# Fitting a minibinder to Endonuclease V

The binder covers a mostly helical face of Endonuclease V and the loops beside it, where arginines lie among nonpolar side chains and tyrosines.

Target sequence: MTRINCIPPSELTGPHLVAEYRELPRVFALVKAAIQRGETTADRRNPRAYTLGTGHVRFFYTRLSFLAKRQASLVAEMQARGYTPQFTATHELLIDIPPEWCCDWEPSNEAMAINRARIVERLRR

Starting sequence of the 74-residue, three-helix minibinder: GDDEDDYYDLLESLSKEELNLYLKFFDEFYKIFMRIMKESGDEKDEEDIDELTDDFWDAFMKDFEEYIKELRKR

The two are predicted to dock like this:
């Protein structure tokens, strides 16, 4: 599954930037489906910390304000590099999502280190 | 893991111009995907959605790879 990064988009290669832009909005659809199934923000499957393994996506289920801001940052970086993303109305991602799912998040130094290490490992292949 | 790595292999093989074409293809597929998810997601759990996403994604990547292959023949 494609990673959702937490480091600044300016640190991403073009391919990694495009990949995240593509995948990140999917989380909002997953959360809407989870709400319809009756899930709560306290679901035991939701990890408490950023991880690259199982639960990577579910960590973000309650941090949708972070994701919406991140998508806007991805779009801005893509535009600065001369890419032409068509989905630019990123504020619409939060429409109809209850506020208890829409928390912000400040990535810790540990989370960013985990993310940077994975990217370095990928690029050295 | 390994599936993720194969996935990035394609994107890393693309020129900047080809990545922009990828974005145009993806943005159109995203609209279709979101409509399908809205129509199907009401009755599906996370595993069903993941499987549908994987199938849809594989089809998209296959079509895009064919398009790029044809484009590069010139």
């Amino acid at each position: 599954m494609t990673r959702i990064n937490c480091i600044p988009p300016s640190e991403l290669t073009g391919p990694h930037l495009v990949a995240e832009y593509r995948e990140l909005p999917r989380v909002f659809a997953l959360v809407k489906a989870a709400i319809q199934r009756g899930e709560t923000t306290a679901d035991r499957r939701n990890p408490r910390a950023y991880t690259l393994g199982t639960g990577h996506v579910r960590f973000f289920y309650t941090r949708l304000s972070f994701l919406a801001k991140r998508q806007a940052s991805l779009v801005a970086e893509m535009q600065a590099r001369g890419y032409t993303p068509q989905f630019t109305a990123t504020h619409e991602l939060l429409i109809d999502i209850p506020p208890e799912w829409c928390c912000d998040w400040e990535p810790s130094n540990e989370a960013m280190a985990i993310n940077r290490a994975r990217i370095v490992e990928r690029l050295r292949r | 893991g390994d599936d993720e790595d194969d996935y990035y292999d394609l994107l890393e093989s693309l020129s900047k111009e080809e990545l922009n074409l990828y974005l145009k293809f993806f943005d159109e597929f995203y609209k279709i995907f979101m409509r399908i998810m809205k129509e199907s997601g009401d009755e599906k759990d996370e595993e069903d959605i993941d499987e549908l996403t994987d199938d849809f994604w594989d089809a998209f990547m296959k079509d895009f790879e064919e398009y790029i292959k044809e484009l590069r023949k010139r």

Nothing here comes from an experiment: all structures and outcomes are computed. Each variant is built on and compared with the baseline, the best design so far.

## Variant 1

Binder Tyr8 rests on target His16, Ala19 and Arg122, while binder Leu19 and Leu23 share a patch around target Val18 and Tyr83. Are Tyr8→Phe, Leu19→Asp and Leu23→Lys harmful or helpful to the predicted complex?

Very harmful, so the baseline stays. No reliable binding arrangement emerges, probably because burying charges in a nonpolar patch is costly.

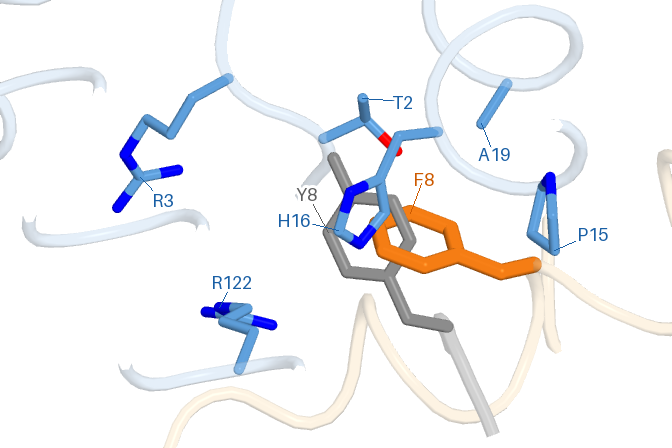
Tyr8→Phe, with the old side chain gray, the new one orange and target residues, including His16, Ala19 and Arg122, blue. Only one of the repeated predictions is pictured each time, with dashes for its possible hydrogen bonds; the text follows the consensus of the predictions, so the two can differ.

## Variant 2

Binder Glu12 contacts target Pro15, His16 and Arg122, and binder Tyr30 grazes target Pro25. With Glu12→Ala and Tyr30→Met, is predicted binding tightened or loosened?

Seemingly neither, and both are dropped. Ala12 gives up a hydrogen bond and a salt bridge, but binder Glu4 now pairs with target Arg122, perhaps compensating.

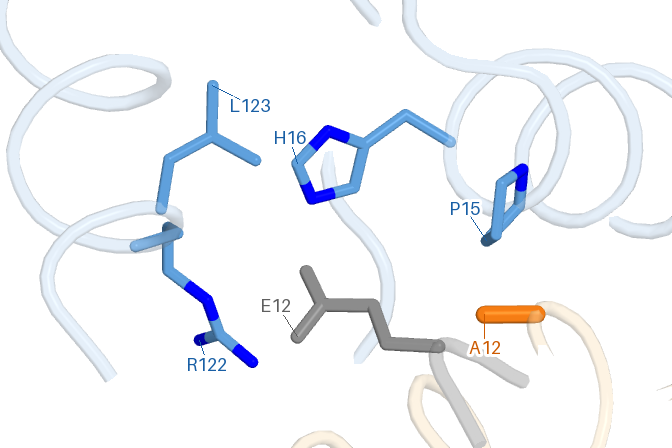
Glu12→Ala beside target Pro15, His16 and Arg122.

## Variant 3

Binder Phe26 lies against target Tyr21 and Arg22, and binder Asp45, in a loop, brushes target Arg37. Is it correct to say that the Phe26→Asp, Asp45→Ser variant outperforms the baseline?

No; predicted binding is on par, and the baseline stands. Asp26 forms a salt bridge with target Arg22, which may offset the lost aromatic packing.

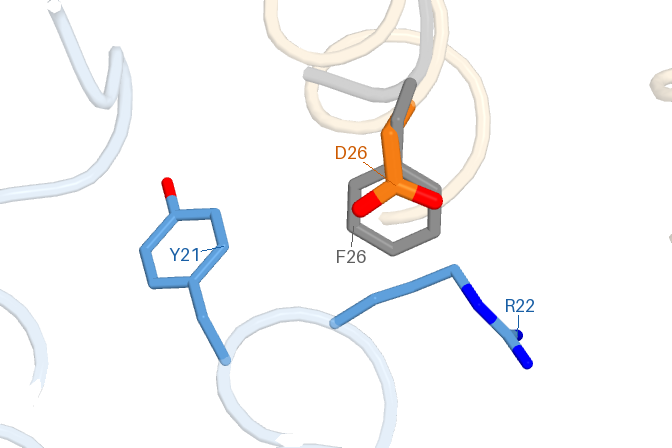
Phe26→Asp beside target Tyr21 and Arg22.

## Variant 4

Binder Glu4 forms salt bridges with target Arg3 and Arg118, and Phe26 again covers target Tyr21 and Arg22. Does the Glu4→Gln, Phe26→Pro variant still hold on as well?

Yes, about as well in the prediction, though it is not kept. The binder shifts, with its Gln4 against target Met1 and its Pro26 making little contact. Proline usually strains a helix, and the contacts do not explain the tolerance.

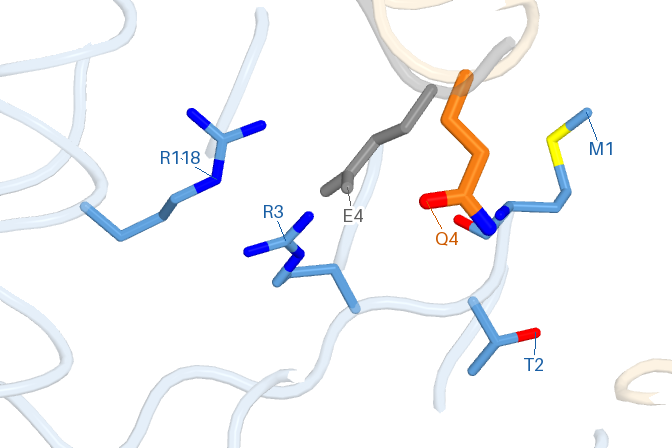
Glu4→Gln near target Met1, Arg3 and Arg118.

## Variant 5

Binder Glu12 has polar links to target His16 and Arg122, while binder Phe33 has no lasting partner. Do Glu12→Met and Phe33→Arg harm or help the modelled complex?

Neither, and the baseline remains. Met12 settles on target Pro15 and Leu123, while Arg33 approaches target Arg26. Nonpolar packing and charge repulsion may cancel.

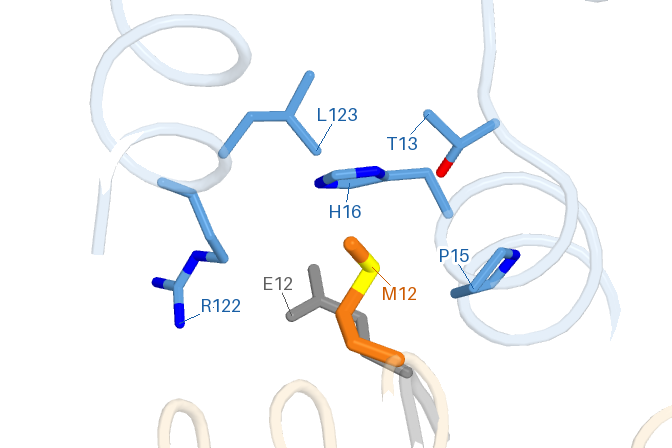
Glu12→Met beside target Pro15, Arg122 and Leu123.

## Variant 6

Binder Lys16 hydrogen-bonds to the backbone of target Arg81, Leu19 nestles by target Val18 and Tyr83, and the binder's Gly41 has no regular contact. With Lys16→Tyr, Leu19→Tyr and Gly41→Leu, does predicted binding tighten or loosen?

It loosens greatly, and all are discarded. The binder cannot be placed with confidence. The tyrosines may crowd the interface, or the loop may need glycine's flexibility.

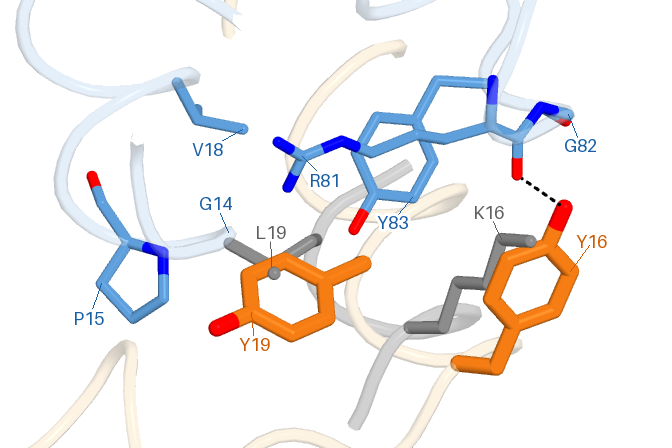
Leu19→Tyr and Lys16→Tyr near target Val18, Arg81 and Tyr83.

## Variant 7

Binder Lys16 also leans on target Tyr83, as Phe26 does on target Tyr21 and Arg22. Is it fair to say that Lys16→Glu with Phe26→Lys beats the baseline?

No; computed performance is similar, so neither is adopted. Glu16 hydrogen-bonds to target Tyr83, and Lys26 still lies along target Arg22. A new salt bridge from binder Asp27 to that arginine may help balance the changes.

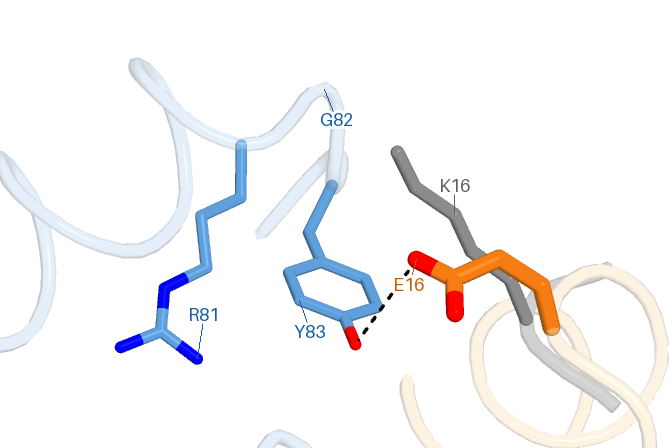
Lys16→Glu beside target Arg81, Gly82 and Tyr83.

## Variant 8

Binder Tyr22 sits against target Val18 and Arg22, hydrogen-bonding to the latter, and binder Asp42 skims target Gln36. Does the Tyr22→Leu, Asp42→Gly variant hold on as well as before?

Yes, and it is predicted to hold better, becoming the baseline. Leu22 has no consistent target contact, but binder Phe26 now reaches target Val18, and the Gly42 backbone hydrogen-bonds to target Gln36. A smaller side chain and a more flexible loop may let the binder settle, though their contributions cannot be separated.

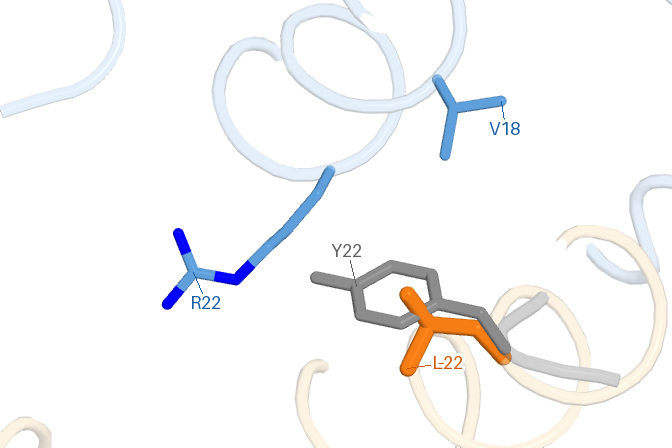
Tyr22→Leu beside target Val18 and Arg22.

## Variant 9

Binder Glu4 pairs with target Arg3 and Arg118, Leu19 touches target Val18 and Tyr83, and Ile49, in the binder's third helix, lacks a stable partner. Are Glu4→Asp, Leu19→Phe and Ile49→Ala harmful or helpful?

Helpful, by prediction, and all carry forward. Phe19 keeps the same partners, Ala49 just reaches target Leu30, and binder Tyr8 gains target Thr13, Pro15 and Leu123. This repacking may outweigh having Asp4 near the like charge of target Glu23.

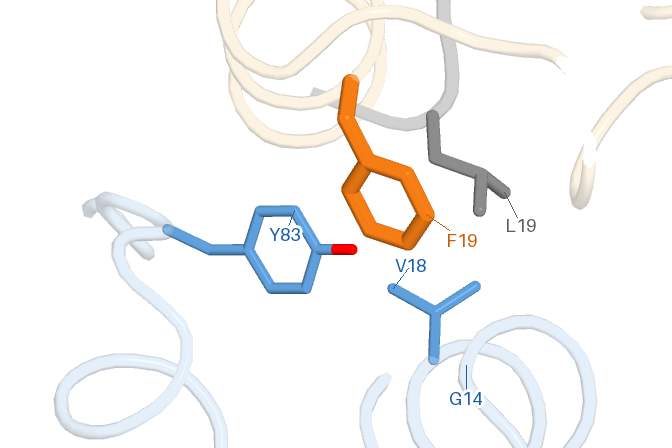
Leu19→Phe beside target Gly14, Val18 and Tyr83.

## Variant 10

Binder Asp5 forms a salt bridge with target Arg122, Phe19 covers target Val18 and Tyr83, and Ala49 grazes target Leu30. With Asp5→Ser, Phe19→Met and Ala49→Val, is predicted binding tightened or loosened?

Tightened, by the look of it, giving a new baseline. Ser5 loses the bridge, Met19 retains both partners, and Val49 sits more fully on target Leu30. A better nonpolar fit plausibly explains the gain.

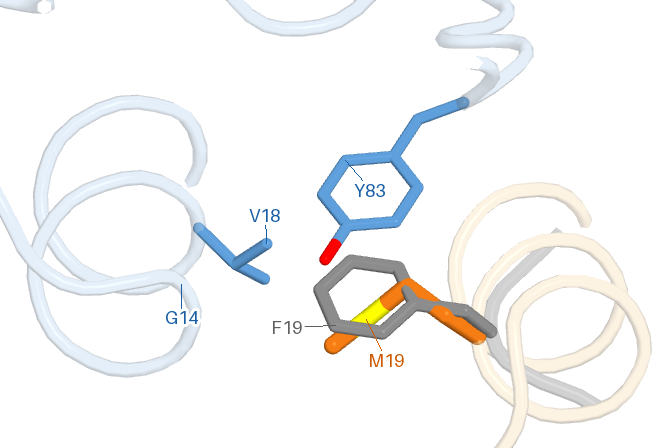
Phe19→Met beside target Gly14, Val18 and Tyr83.

## Variant 11

Binder Leu11 rests on target Pro15, and binder Asp54 hydrogen-bonds to the backbone of target Met1. Is it correct that Leu11→Ile with Asp54→Glu outperforms the baseline?

No; the predictions are on par, and the baseline is unchanged. Both contacts survive, probably because each substitution preserves the side chain's chemistry.

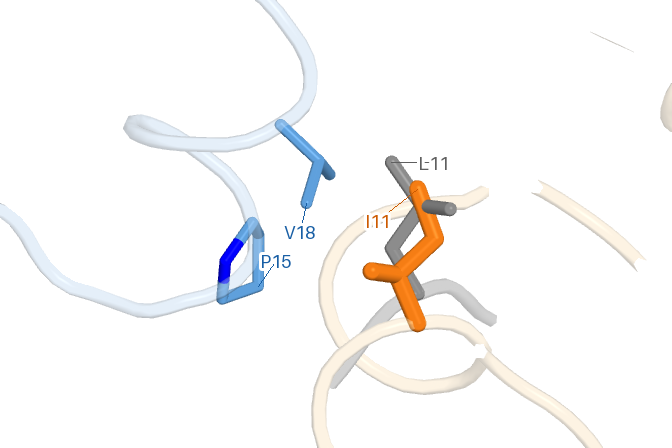
Leu11→Ile beside target Pro15 and Val18.

## Variant 12

Binder Leu23 fits against target Tyr21, Met78 and Pro85. In the binder's third helix, Glu46 touches target Leu30 and Val57, and Asp50 touches target Met1. Does the Leu23→Lys, Glu46→Tyr, Asp50→Asn variant keep the baseline's hold?

No, it is predicted to hold far less well and is dropped. No dependable complex emerges. Leu23→Lys also appears in variant 1, suggesting that this nonpolar site rejects charge, though neither variant isolates it.

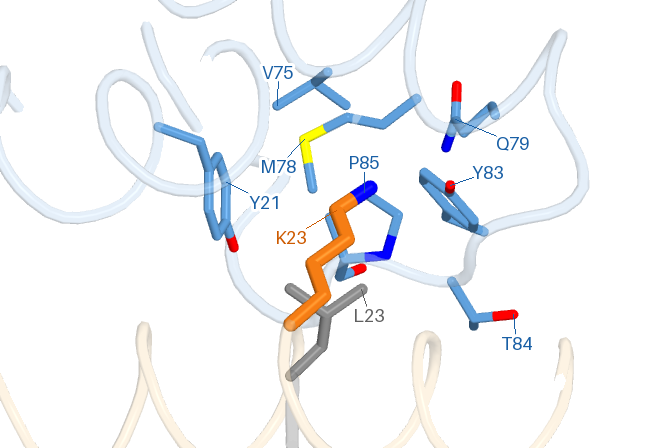
Leu23→Lys, with the variant overlaid on the earlier design's pose, near target Tyr21, Met78 and Pro85.

## Variant 13

Binder Met19 contacts target Val18 and Tyr83, and Phe26 now spans target Val18 and Arg22. Are Met19→Phe and Phe26→Asp harmful or helpful to the modelled complex?

Very harmful, and the baseline stays. Phe19 keeps both partners, while Asp26 forms a salt bridge with target Arg22 but leaves target Val18. The same aspartate is tolerated in variant 3, where binder Tyr22 is still present, so Phe26 may matter more without that ring. The return to Phe19 could also contribute.

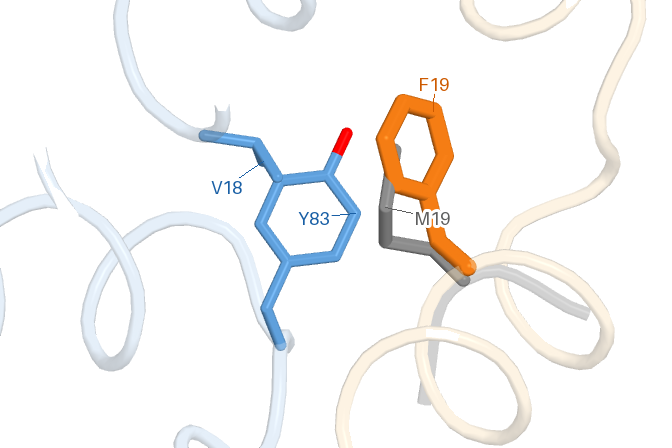
Met19→Phe beside target Val18 and Tyr83.

## Variant 14

Binder Asp4 now hydrogen-bonds to target His16 and touches target Ala19, while binder Gly41 brushes target Gln36. With Asp4→Glu and Gly41→Arg, is computed binding tighter or looser?

Looser, so neither is kept. Glu4 trades those contacts for a salt bridge with target Arg122, and Arg41 gains nothing. The shorter acid may fit better, or the loop may miss its glycine.

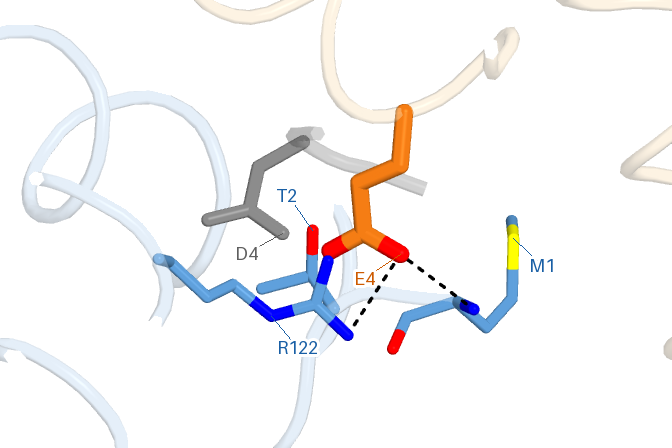
Asp4→Glu, with the old binder overlaid on the new pose, near target Met1, Thr2 and Arg122.

## Variant 15

Binder Tyr7 has no persistent target contact, and Tyr30 lies on target Pro25. Is it correct to say that the Tyr7→Glu, Tyr30→Met variant outperforms the baseline?

Yes; it is predicted to bind better and becomes the baseline. Glu7 forms a salt bridge with target Arg22, while Met30 stays on the proline. The new charge pair is a plausible cause, since Tyr30→Met brings no evident gain in variant 2, but neither substitution is tried alone.

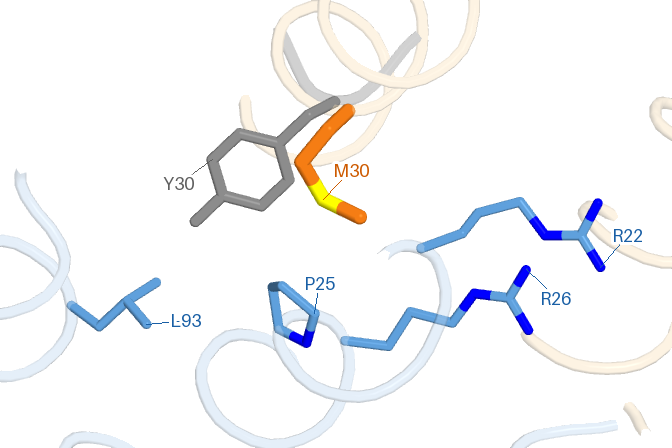
Tyr30→Met near target Arg22, Pro25 and Arg26.

## Variant 16

Binder Met34 touches target Pro25, and Asp54 hydrogen-bonds to the backbone of target Met1. Does the Met34→Phe, Asp54→Arg variant still hold on as well?

No, its predicted hold is weaker, and it is set aside. Phe34 adds contact with target Ala29, but Arg54 loses the hydrogen bond, and binder Asp2 loses its salt bridge with target Arg118. Such losses may outweigh the added packing.

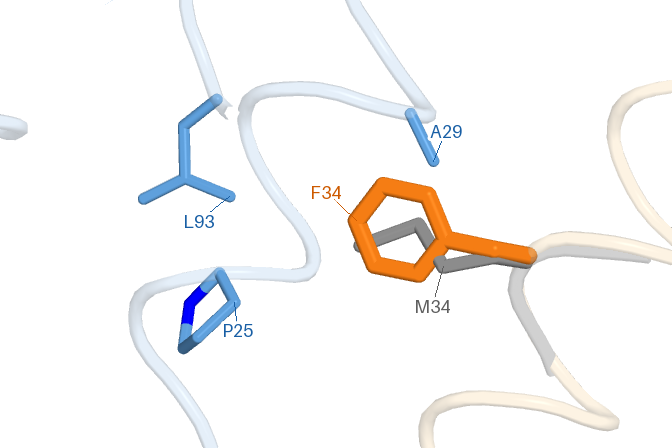
Met34→Phe beside target Pro25, Ala29 and Leu93.

## Which design comes out best?

Variant 15, which is predicted to bind far better than the start. It carries Glu4→Asp, Asp5→Ser, Tyr7→Glu, Leu19→Met, Tyr22→Leu, Tyr30→Met, Asp42→Gly and Ile49→Val.

Final sequence: GDDDSDEYDLLESLSKEEMNLLLKFFDEFMKIFMRIMKESGGEKDEEDVDELTDDFWDAFMKDFEEYIKELRKR

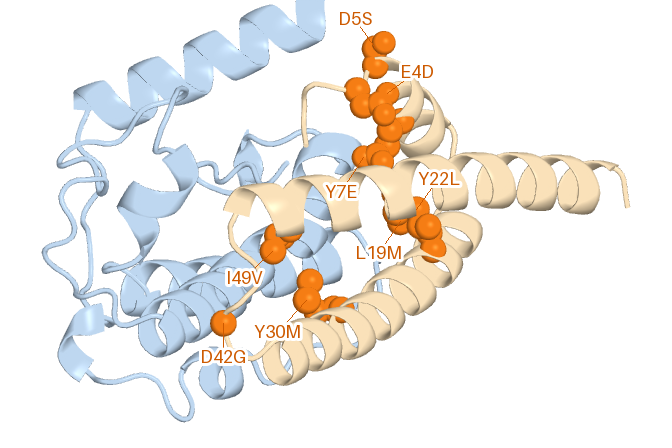
The final complex, with the target pale blue, the binder pale orange and side chains that differ from the start as orange spheres.

## What does this target want from a binder?

The predictions favor a nonpolar face on the binder's second helix: Met19, Leu23 and Phe26 over target Val18, Tyr21, Met78 and Tyr83, then Met30 and Met34 on target Pro25. Binder Tyr8 and Leu11 extend the packing to target Pro15, and Val49 to target Leu30.

Around this core, they favor well-placed acids: binder Glu7 facing target Arg22, Asp2 and Asp3 facing target Arg118, Asp27 hydrogen-bonding to target Tyr21, and Asp54 to the backbone of target Met1. Glycines seem to suit binder positions 41 and 42.

They argue against charge at binder positions 19 and 23, aspartate at 26 once Tyr22 is gone, and arginine at 54. Because every variant combines substitutions, each of these preferences remains an inference.